# A nanobody interface with an XRE-family regulator

The target is a *Microbacterium* transcriptional regulator with an XRE-family HTH domain.

Target sequence: MILVRHEIGEVLRDFRQQKGRTLRQVAGRASVALGYLSEVERGQKEASSEILASVAEALEVPISIIMREVSDRLSVLEGMPTFPDVVPDDLVALDAELAESELSLH

Starting nanobody, numbered sequentially along its chain: QVQLVESGGGLVQPGGSLRLSCAASGFILGILVMAWFRQAPGKEREGVSWLYIKSGYTTYVDSVKDRFTISRHNANNTVYLQMNMLKPEDTAIYYCAAGRSRHPLSRPESWDYWGQGTQVTVSS

Co-folded model of the target and the binder:
């Protein structure tokens, strides 16, 4: 029941909507048909590598970020834990907080 | 239970700056994105900026890009919104949000946790 194209489409749609851009604006800039982009966003079509690159460029979002968000969404759907990639500067404080979890159980 | 408390709102003249803070408390495991939303009088709540916890990537609605900066303290407990070159159109109640939702992050209904909001007023 997990469809990669569905998650890719939702991530693309989400970035477009975050930026406040319409399907028409992104489709025009990416040189793709409006209806095709709509189908890609809804997971009804698989975007080729070339189409994905054009849409990512039109959205001004790196493909690597798009794929990272797809991976995070898939991990949640697969029931895998999701953790930050970046280790905070106060990692020692985080370790101390975990060791002192009783203080944070209130 | 994740709790969010905003601060830093106020009255400012056009061209001015404000820094909003969102102090998060509670367990942070499972929160994937934090965001600022705003609601101007008579308008729907709209997304302003997003911070993706795992990658550190940030996004902005085009109308505030290059004027607003979302960031967080390395301790993961406080998210900031630095607002520069403020305009009367930026007048709104600003809300901090945190979520484990996967879609769509641009929509308010996708978010699990909200602060109570802080008023920002930009007027002469």
């Amino acid at each position: 029941m997990i469809l990669v194209r569905h998650e890719i489409g939702e991530v693309l749609r989400d970035f477009r909507q975050q930026k406040g851009r319409t399907l028409r604006q992104v489709a025009g800039r990416a040189s793709v048909a409006l209806g095709y982009l709509s189908e890609v966003e809804r997971g009804q079509k698989e975007a080729s590598s070339e189409i994905l690159a054009s849409v990512a460029e039109a959205l001004e979002v790196p493909i690597s970020i798009i794929m990272r968000e797809v991976s995070d969404r898939l991990s949640v759907l697969e029931g895998m834990p999701t953790f930050p990639d970046v280790v905070p500067d106060d990692l020692v404080a985080l370790d101390a907080e975990l060791a002192e979890s009783e203080l944070s159980l209130h | 239970q994740v709790q969010l408390v905003e601060s830093g709102g106020g009255l400012v003249q056009p061209g001015g700056s404000l820094r909003l803070s969102c102090a998060a408390s509670g367990f942070i495991l499972g929160i994937l994105v934090m965001a600022w939303f705003r609601q101007a009088p008579g308008k729907e709540r709209e997304g302003v900026s997003w911070l993706y916890i795992k990658s550190g990537y940030t996004t902005y609605v085009d109308s505030v890009k290059d004027r607003f900066t979302i960031s967080r303290h390395n301790a993961n407990n406080t998210v900031y919104l630095q607002m520069n070159m403020l305009k009367p159109e930026d007048t709104a109640i600003y809300y901090c949000a945190a979520g484990r939702s996967r879609h769509p992050l641009s929509r308010p209904e996708s978010w699990d946790y909200w602060g109570q909001g802080t008023q920002v007023t930009v007027s002469s």

Every structure and every judgment of binding here comes from computation, not from experiment.

## CDR1 and the contacts around target Asp14 and Gln18

Trial 1 makes the substitution L29S, which is expected to enhance affinity over the starting design. In the binder's CDR1, Leu29 has no consistent partner, whereas Ser29 grazes target Glu97. A small polar group may suit this acidic neighborhood, although so faint a contact explains little. The variant becomes the reference, the best design so far, on which each new trial is built and against which it is judged.

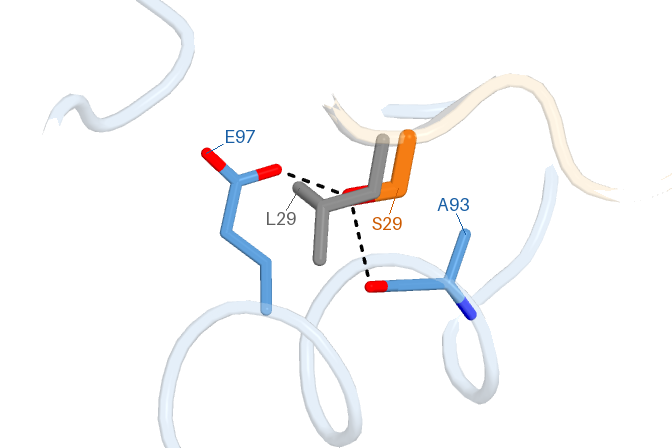
L29S near target Ala93 and Glu97, with the old binder laid onto the new pose, the old side chain in gray, the new one in orange and target residues in blue. Only one of the repeated predictions is pictured each time, with dashes for its possible hydrogen bonds; only those that persist from model to model count as bonds in the text.

Trial 2, Y52N+H103R, is strongly disfavored by the calculation. In CDR2, Tyr52 rests against target Phe15 and Glu69 and hydrogen-bonds to Gln18. The binder now adopts a different pose, with its Asn52 bonding to the backbone of target Val76, while CDR3 position 103 trades a light touch on target Asp14 for a salt bridge to Glu69. Losing the aromatic ring is a plausible cost, but neither substitution is isolated.

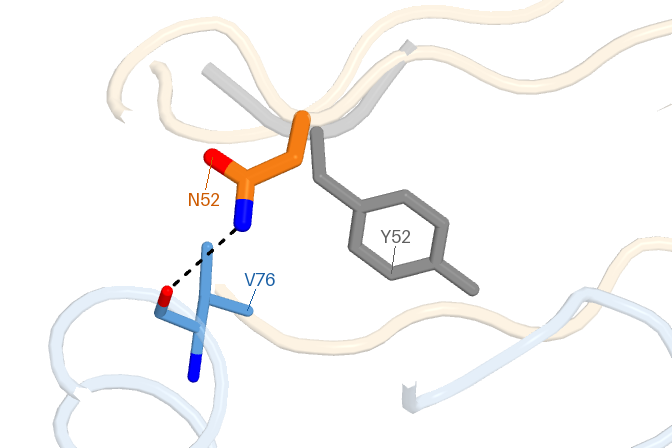
Y52N and target Val76, with the old binder laid onto the new pose.

In trial 3, S29A+P104G is expected to give a much weaker binder. Binder Ala29 loses the faint contact with target Glu97. In CDR3, Pro104 only brushes target Asp14 and Gln17, whereas glycine, which has the amide hydrogen that proline lacks, makes a backbone hydrogen bond to Asp14. Binder Leu105 loses its own bond to that residue, so one bond merely replaces another.

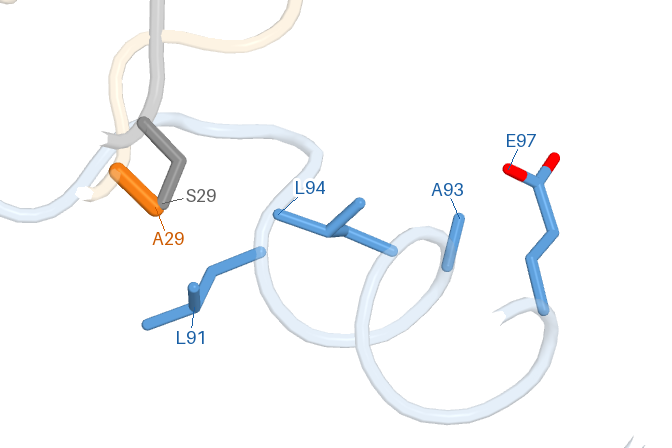
S29A beside target Leu91, Ala93, Leu94 and Glu97.

Trial 4, R102T+S106A, outperforms the reference in silico and is carried forward. Binder Ala106 keeps serine's contacts with target Gln17 and Gln18 and adds a backbone hydrogen bond to Asp14. Binder Thr102, like the arginine before it, only skims target Arg73, and it also brushes Asp14. Either the new bond or the removal of a positive charge near target Arg73 could account for the gain.

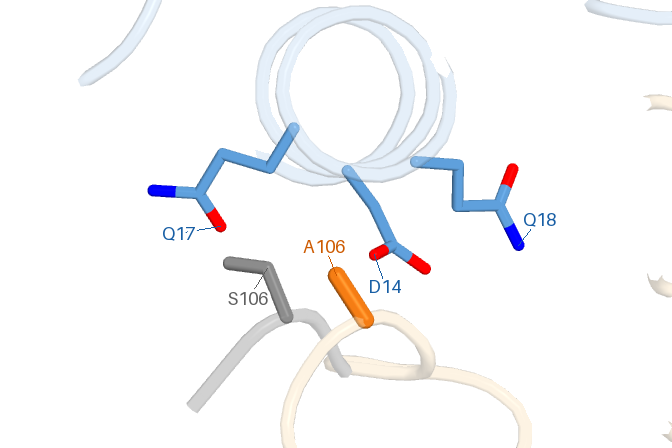
S106A with target Asp14, Gln17 and Gln18.

Trial 5, S29K+A106M, is expected to reduce affinity sharply. Despite its charge, binder Lys29 does not engage target Glu97. Binder Met106 still meets target Gln17 and Gln18 but lacks the bond to Asp14. As the binder moves, its Leu32 gains contacts with target Asp72, Arg73 and Val76, while framework Asp62 loses contacts with target Lys19 and Arg21. Methionine's bulk may be what displaces it.

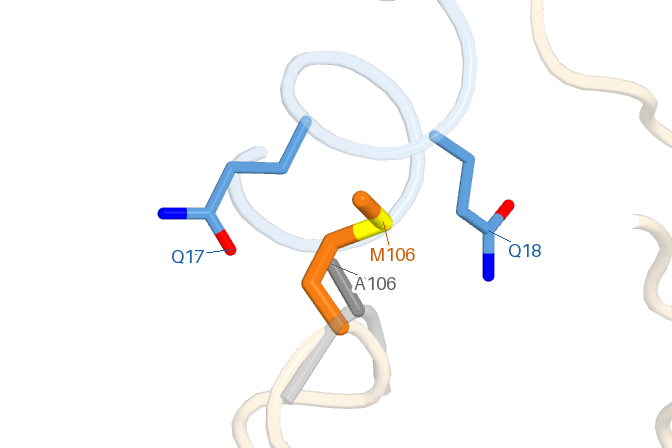
A106M beside target Gln17 and Gln18, with the old binder laid onto the new pose.

Trial 6 tests P104G alone, and it is expected to hurt. Binder Gly104 again takes over the backbone bond to target Asp14 from binder Leu105, and binder His103 leaves target Arg73. New CDR2 contacts with target Phe83 and Gln18 apparently do not compensate. In this background, proline's rigidity may help to position the loop.

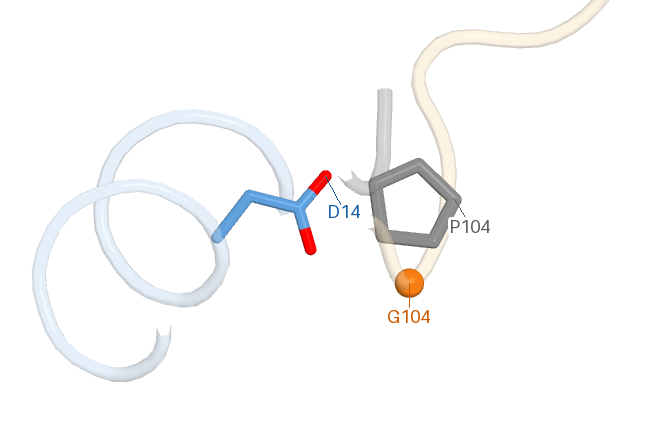
P104G next to target Asp14.

## The patch around target Phe15 and the flanks of CDR3

In trial 7, F27W+Y57M underperforms by a wide margin in silico. Binder Phe27 lies against target Pro88, Ala93 and Leu94, but the larger tryptophan finds no lasting contact. Binder Tyr57 covers a hydrophobic patch of target Phe15, Val61, Pro62 and Ile65, of which methionine reaches only Val61 and Ile65. A broad ring probably fits this surface better than a flexible chain, though both substitutions remove contacts.

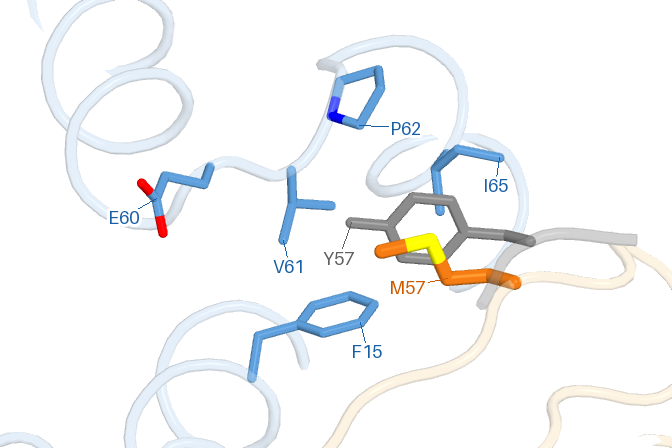
Y57M with target Phe15, Glu60, Val61, Pro62 and Ile65.

Trial 8 changes the same positions with F27M+Y57K and is heavily disfavored by the calculation. The variant cannot be placed reliably on the target, so its contacts are unknown. Both aromatic rings are gone, and burying lysine's charge against the hydrophobic patch would presumably be costly.

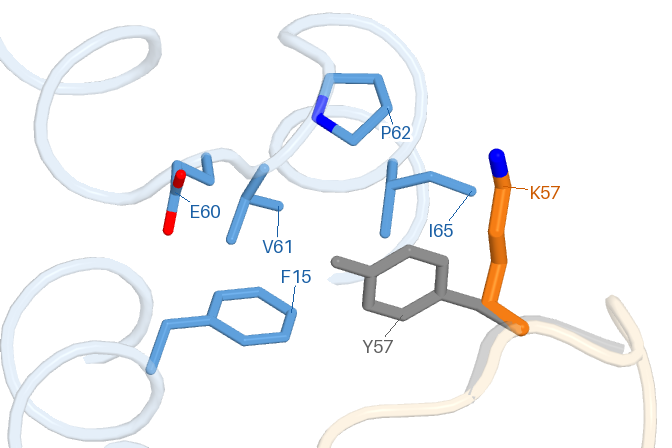
Y57K laid onto the earlier design's pose, near target Phe15, Val61, Pro62 and Ile65.

R100L, in trial 9, is expected to leave affinity about unchanged and is not retained. Binder Arg100 forms a salt bridge with target Glu97, whereas leucine has no regular partner. The binder resettles, gaining contacts with target Phe15, Asp72 and Pro84 and losing one with Asp14. The salt bridge thus appears either dispensable or offset by these gains.

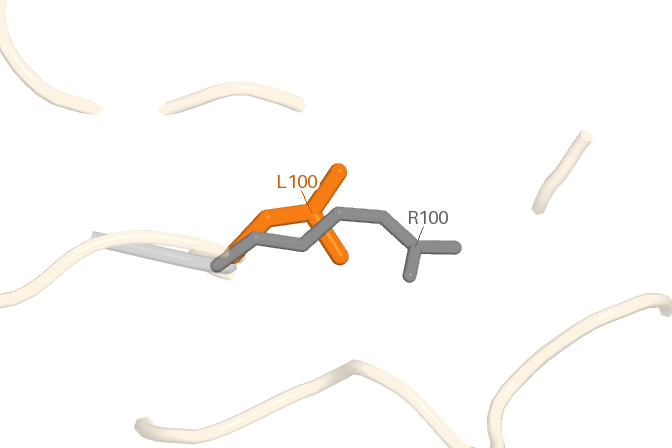
R100L, with the old binder laid onto the new pose and no target residue close enough to be drawn.

Trial 10, H103R+W111Y, is expected to yield a stronger binder and becomes the reference. The substituted residues do not explain why: binder His103 lay against target Arg73, Arg103 only grazes that residue and target Asp14, and binder position 111 engages nothing consistently before or after. The benefit may be indirect, since binder Thr59 now contacts target Phe15 and hydrogen-bonds to Gln18, and binder Lys54 reaches target Asp85. That H103R is tolerated here casts suspicion on Y52N in trial 2.

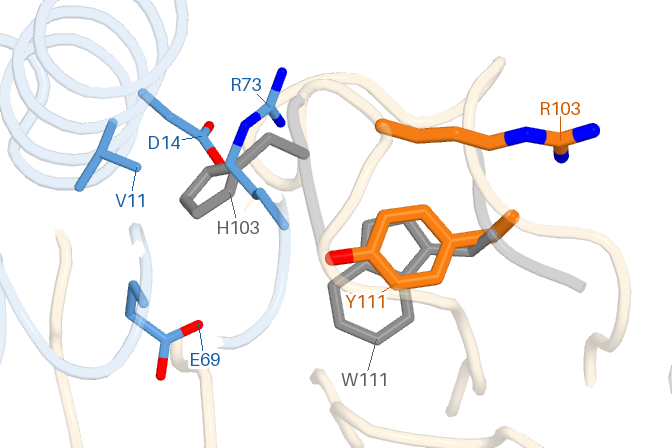
H103R+W111Y with target Val11, Asp14, Glu69 and Arg73.

## CDR2 and the tip of CDR3

In trial 11, G26Y+K54I is expected to reduce affinity. Binder Lys54 forms a salt bridge with target Asp72 and contacts Asp85; isoleucine gives up both and leans on target Phe83. Binder Tyr26 loses glycine's marginal contact with target Asp90. The acidic surroundings of position 54 probably favor lysine, although the CDR1 substitution may share the blame.

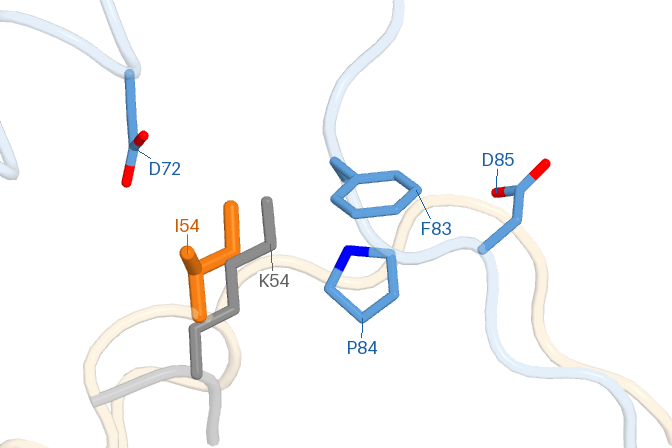
K54I among target Asp72, Phe83, Pro84 and Asp85.

Trial 12, T58P+P104G, is favored by the calculation, and both substitutions are kept. Binder position 58 has no persistent contact as either residue, and Gly104 once more replaces Leu105 in bonding to target Asp14. This time, however, binder Thr102 gains a hydrogen bond to target Glu69 and binder Arg103 a salt bridge to target Glu7, while a contact with target Val76 is lost. Because P104G alone is disfavored in trial 6, the gain may come from Pro58, or from glycine acting together with Pro58 or the substitutions of trial 10.

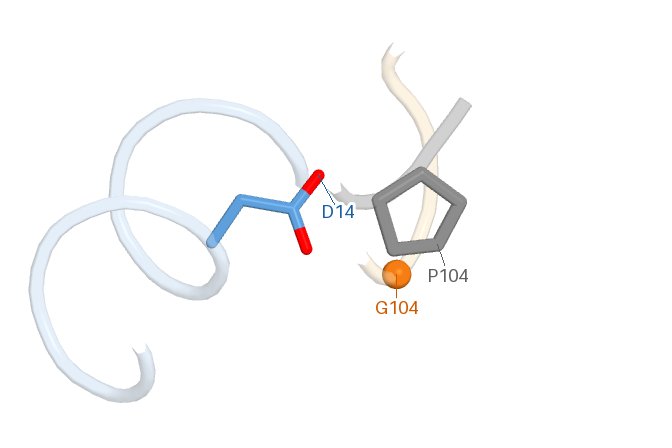
P104G beside target Asp14.

Trial 13, K54H+Y57M, is expected to be a far weaker binder. In the reference, binder Lys54 now hydrogen-bonds to target Thr82, lies along Pro84 and pairs backbone to backbone with Asp85, while binder Tyr57 still covers the hydrophobic patch. No trustworthy placement emerges for the variant, so the disruption of these two CDR2 sites can only be inferred.

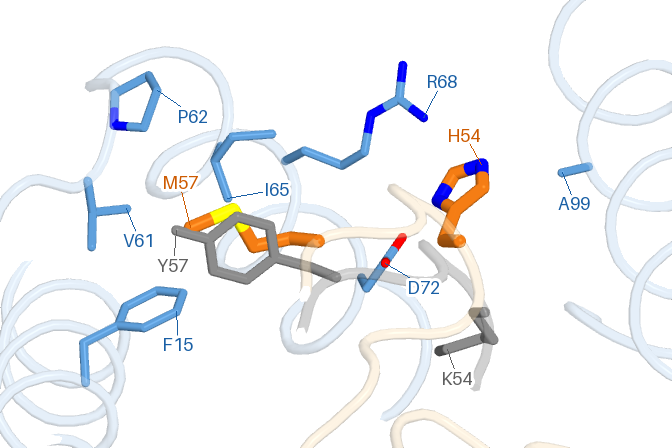
K54H+Y57M with target residues including Phe15, Val61, Ile65, Arg68 and Asp72.

A106P, in trial 14, underperforms in silico. Binder Ala106 contacts target Gln17, and proline adds Gln18, but binder Gly104 loses its backbone bond to target Asp14. Proline's constrained backbone probably disturbs the local loop geometry, at a cost that the extra contact does not repay.

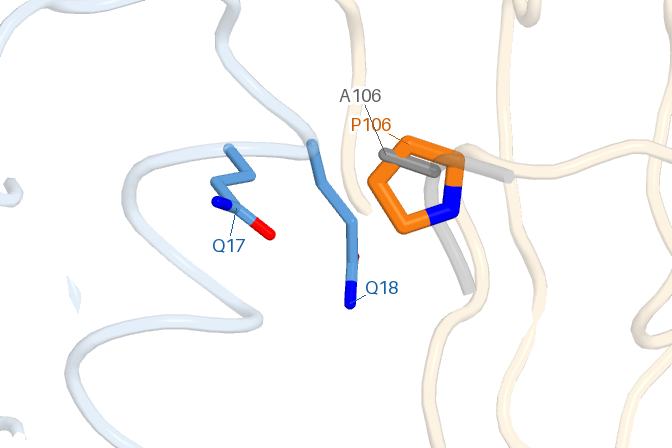
A106P against target Gln17 and Gln18.

Trial 15, Y52N+K54G, is expected to hurt. Binder Asn52 hydrogen-bonds to target Glu69 but lacks tyrosine's contacts with Phe15 and Gln18. Binder Gly54 preserves the backbone pairing with target Asp85 while losing Thr82 and Pro84. Binder Thr59 also forfeits its hydrogen bond to target Gln18, though it settles against Gln18 and Lys19. Shortening both side chains probably leaves CDR2 less well supported.

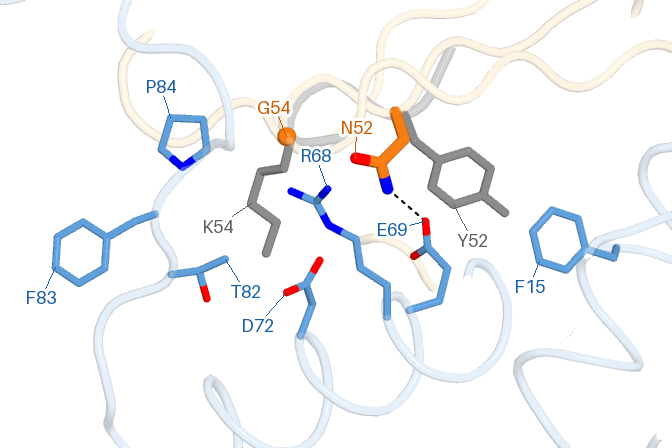
Y52N+K54G with target residues including Phe15, Glu69, Thr82 and Pro84.

## CDR3 and the target's charged helical surface

In trial 16, R103F+L105F is disfavored by the calculation. Binder Arg103 forms salt bridges with target Glu7 and Glu10, despite lying near the like charge of Arg73; phenylalanine retains only a glancing contact with Arg73. Binder Phe105 exchanges leucine's contact with target Gln18 for a backbone bond to Asp14. Within CDR3, Ala106 also gains a hydrogen bond to the target, but Thr102 and Gly104 lose theirs. The missing charge pairs are a likely part of the cost.

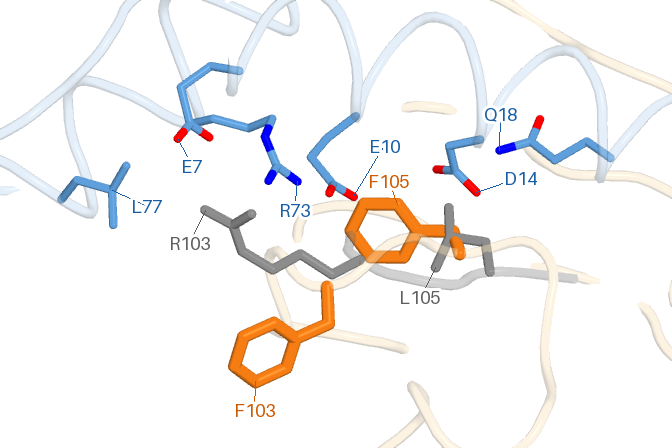
R103F+L105F with target Glu7, Glu10, Asp14, Gln18, Arg73 and Leu77.

Trial 17, Y57H+R103P, is expected to reduce affinity greatly. The smaller ring of binder His57 keeps target Phe15 and Ile65 but misses Val61 and Pro62. Binder Pro103 cannot form arginine's salt bridges, and binder Thr102 releases target Glu69, which now bonds to binder Ser55. Weakening a hydrophobic and a charged site together may explain the size of the decline.

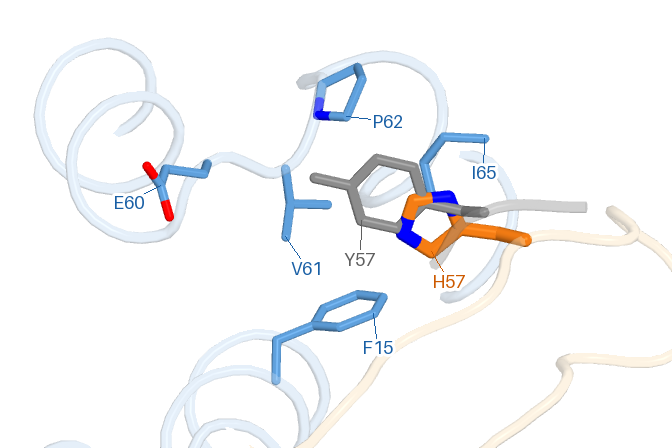
Y57H with target Phe15, Glu60, Val61, Pro62 and Ile65.

Trial 18, T102D+L105I, performs on a par with the reference in silico and is not adopted. Binder Asp102 keeps the backbone bond to target Arg73 and adds a salt bridge to it, but replaces threonine's hydrogen bond to target Glu69 with a close approach of like charges. These effects may cancel. Binder Ile105 contacts target Gln18 as leucine does.

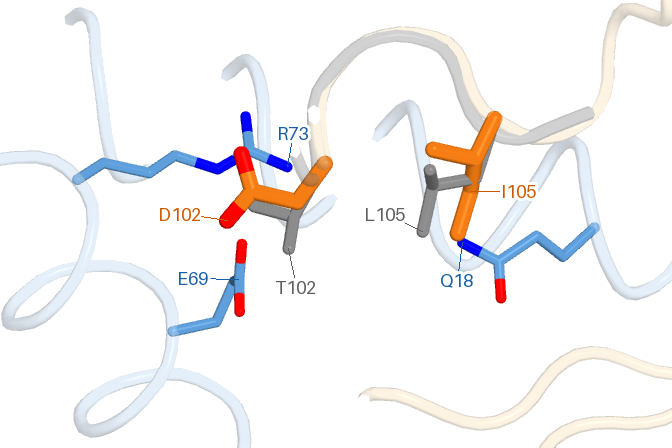
T102D+L105I beside target Gln18, Glu69 and Arg73.

## The interface as a whole

The best design is the reference established in trial 12, carrying L29S+T58P+R102T+H103R+P104G+S106A+W111Y. It is expected to be a much stronger binder than the starting nanobody, and its interface is modelled with confidence.

Final sequence: QVQLVESGGGLVQPGGSLRLSCAASGFISGILVMAWFRQAPGKEREGVSWLYIKSGYPTYVDSVKDRFTISRHNANNTVYLQMNMLKPEDTAIYYCAAGRSTRGLARPESYDYWGQGTQVTVSS

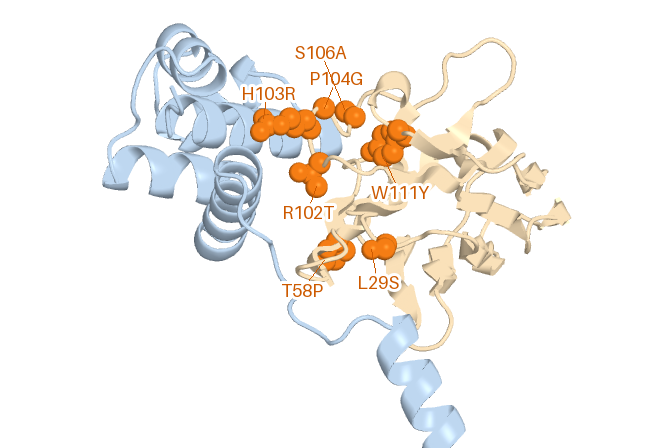
The final complex, with the target in pale blue, the binder in pale orange and the side chains that differ from the start as orange spheres.

In CDR2, the predictions favor tyrosines at binder positions 52 and 57, the first spanning target Phe15, Gln18 and Glu69, the second covering target Phe15, Val61, Pro62 and Ile65. They also favor binder Lys54 beside the target loop from Thr82 to Asp85. Every variant altering one of these three is disfavored, though always with a second substitution present. Binder Trp50 and Thr59 add contacts at target Gln18, and framework Asp62 holds target Lys19 and Arg21, but these positions are untested.

In CDR3, the predictions favor a short polar residue at 102 between target Glu69 and Arg73, arginine at 103 facing target Glu7 and Glu10, an aliphatic residue at 105 against target Gln18, and a small residue such as alanine at 106. The loop's backbone should be free to hydrogen-bond to target Asp14, although binder Gly104 is favored only in combination. The calculations argue against replacing the CDR2 tyrosines with smaller or charged residues, removing the positive charges at binder positions 54 and 103, and placing methionine or proline at 106.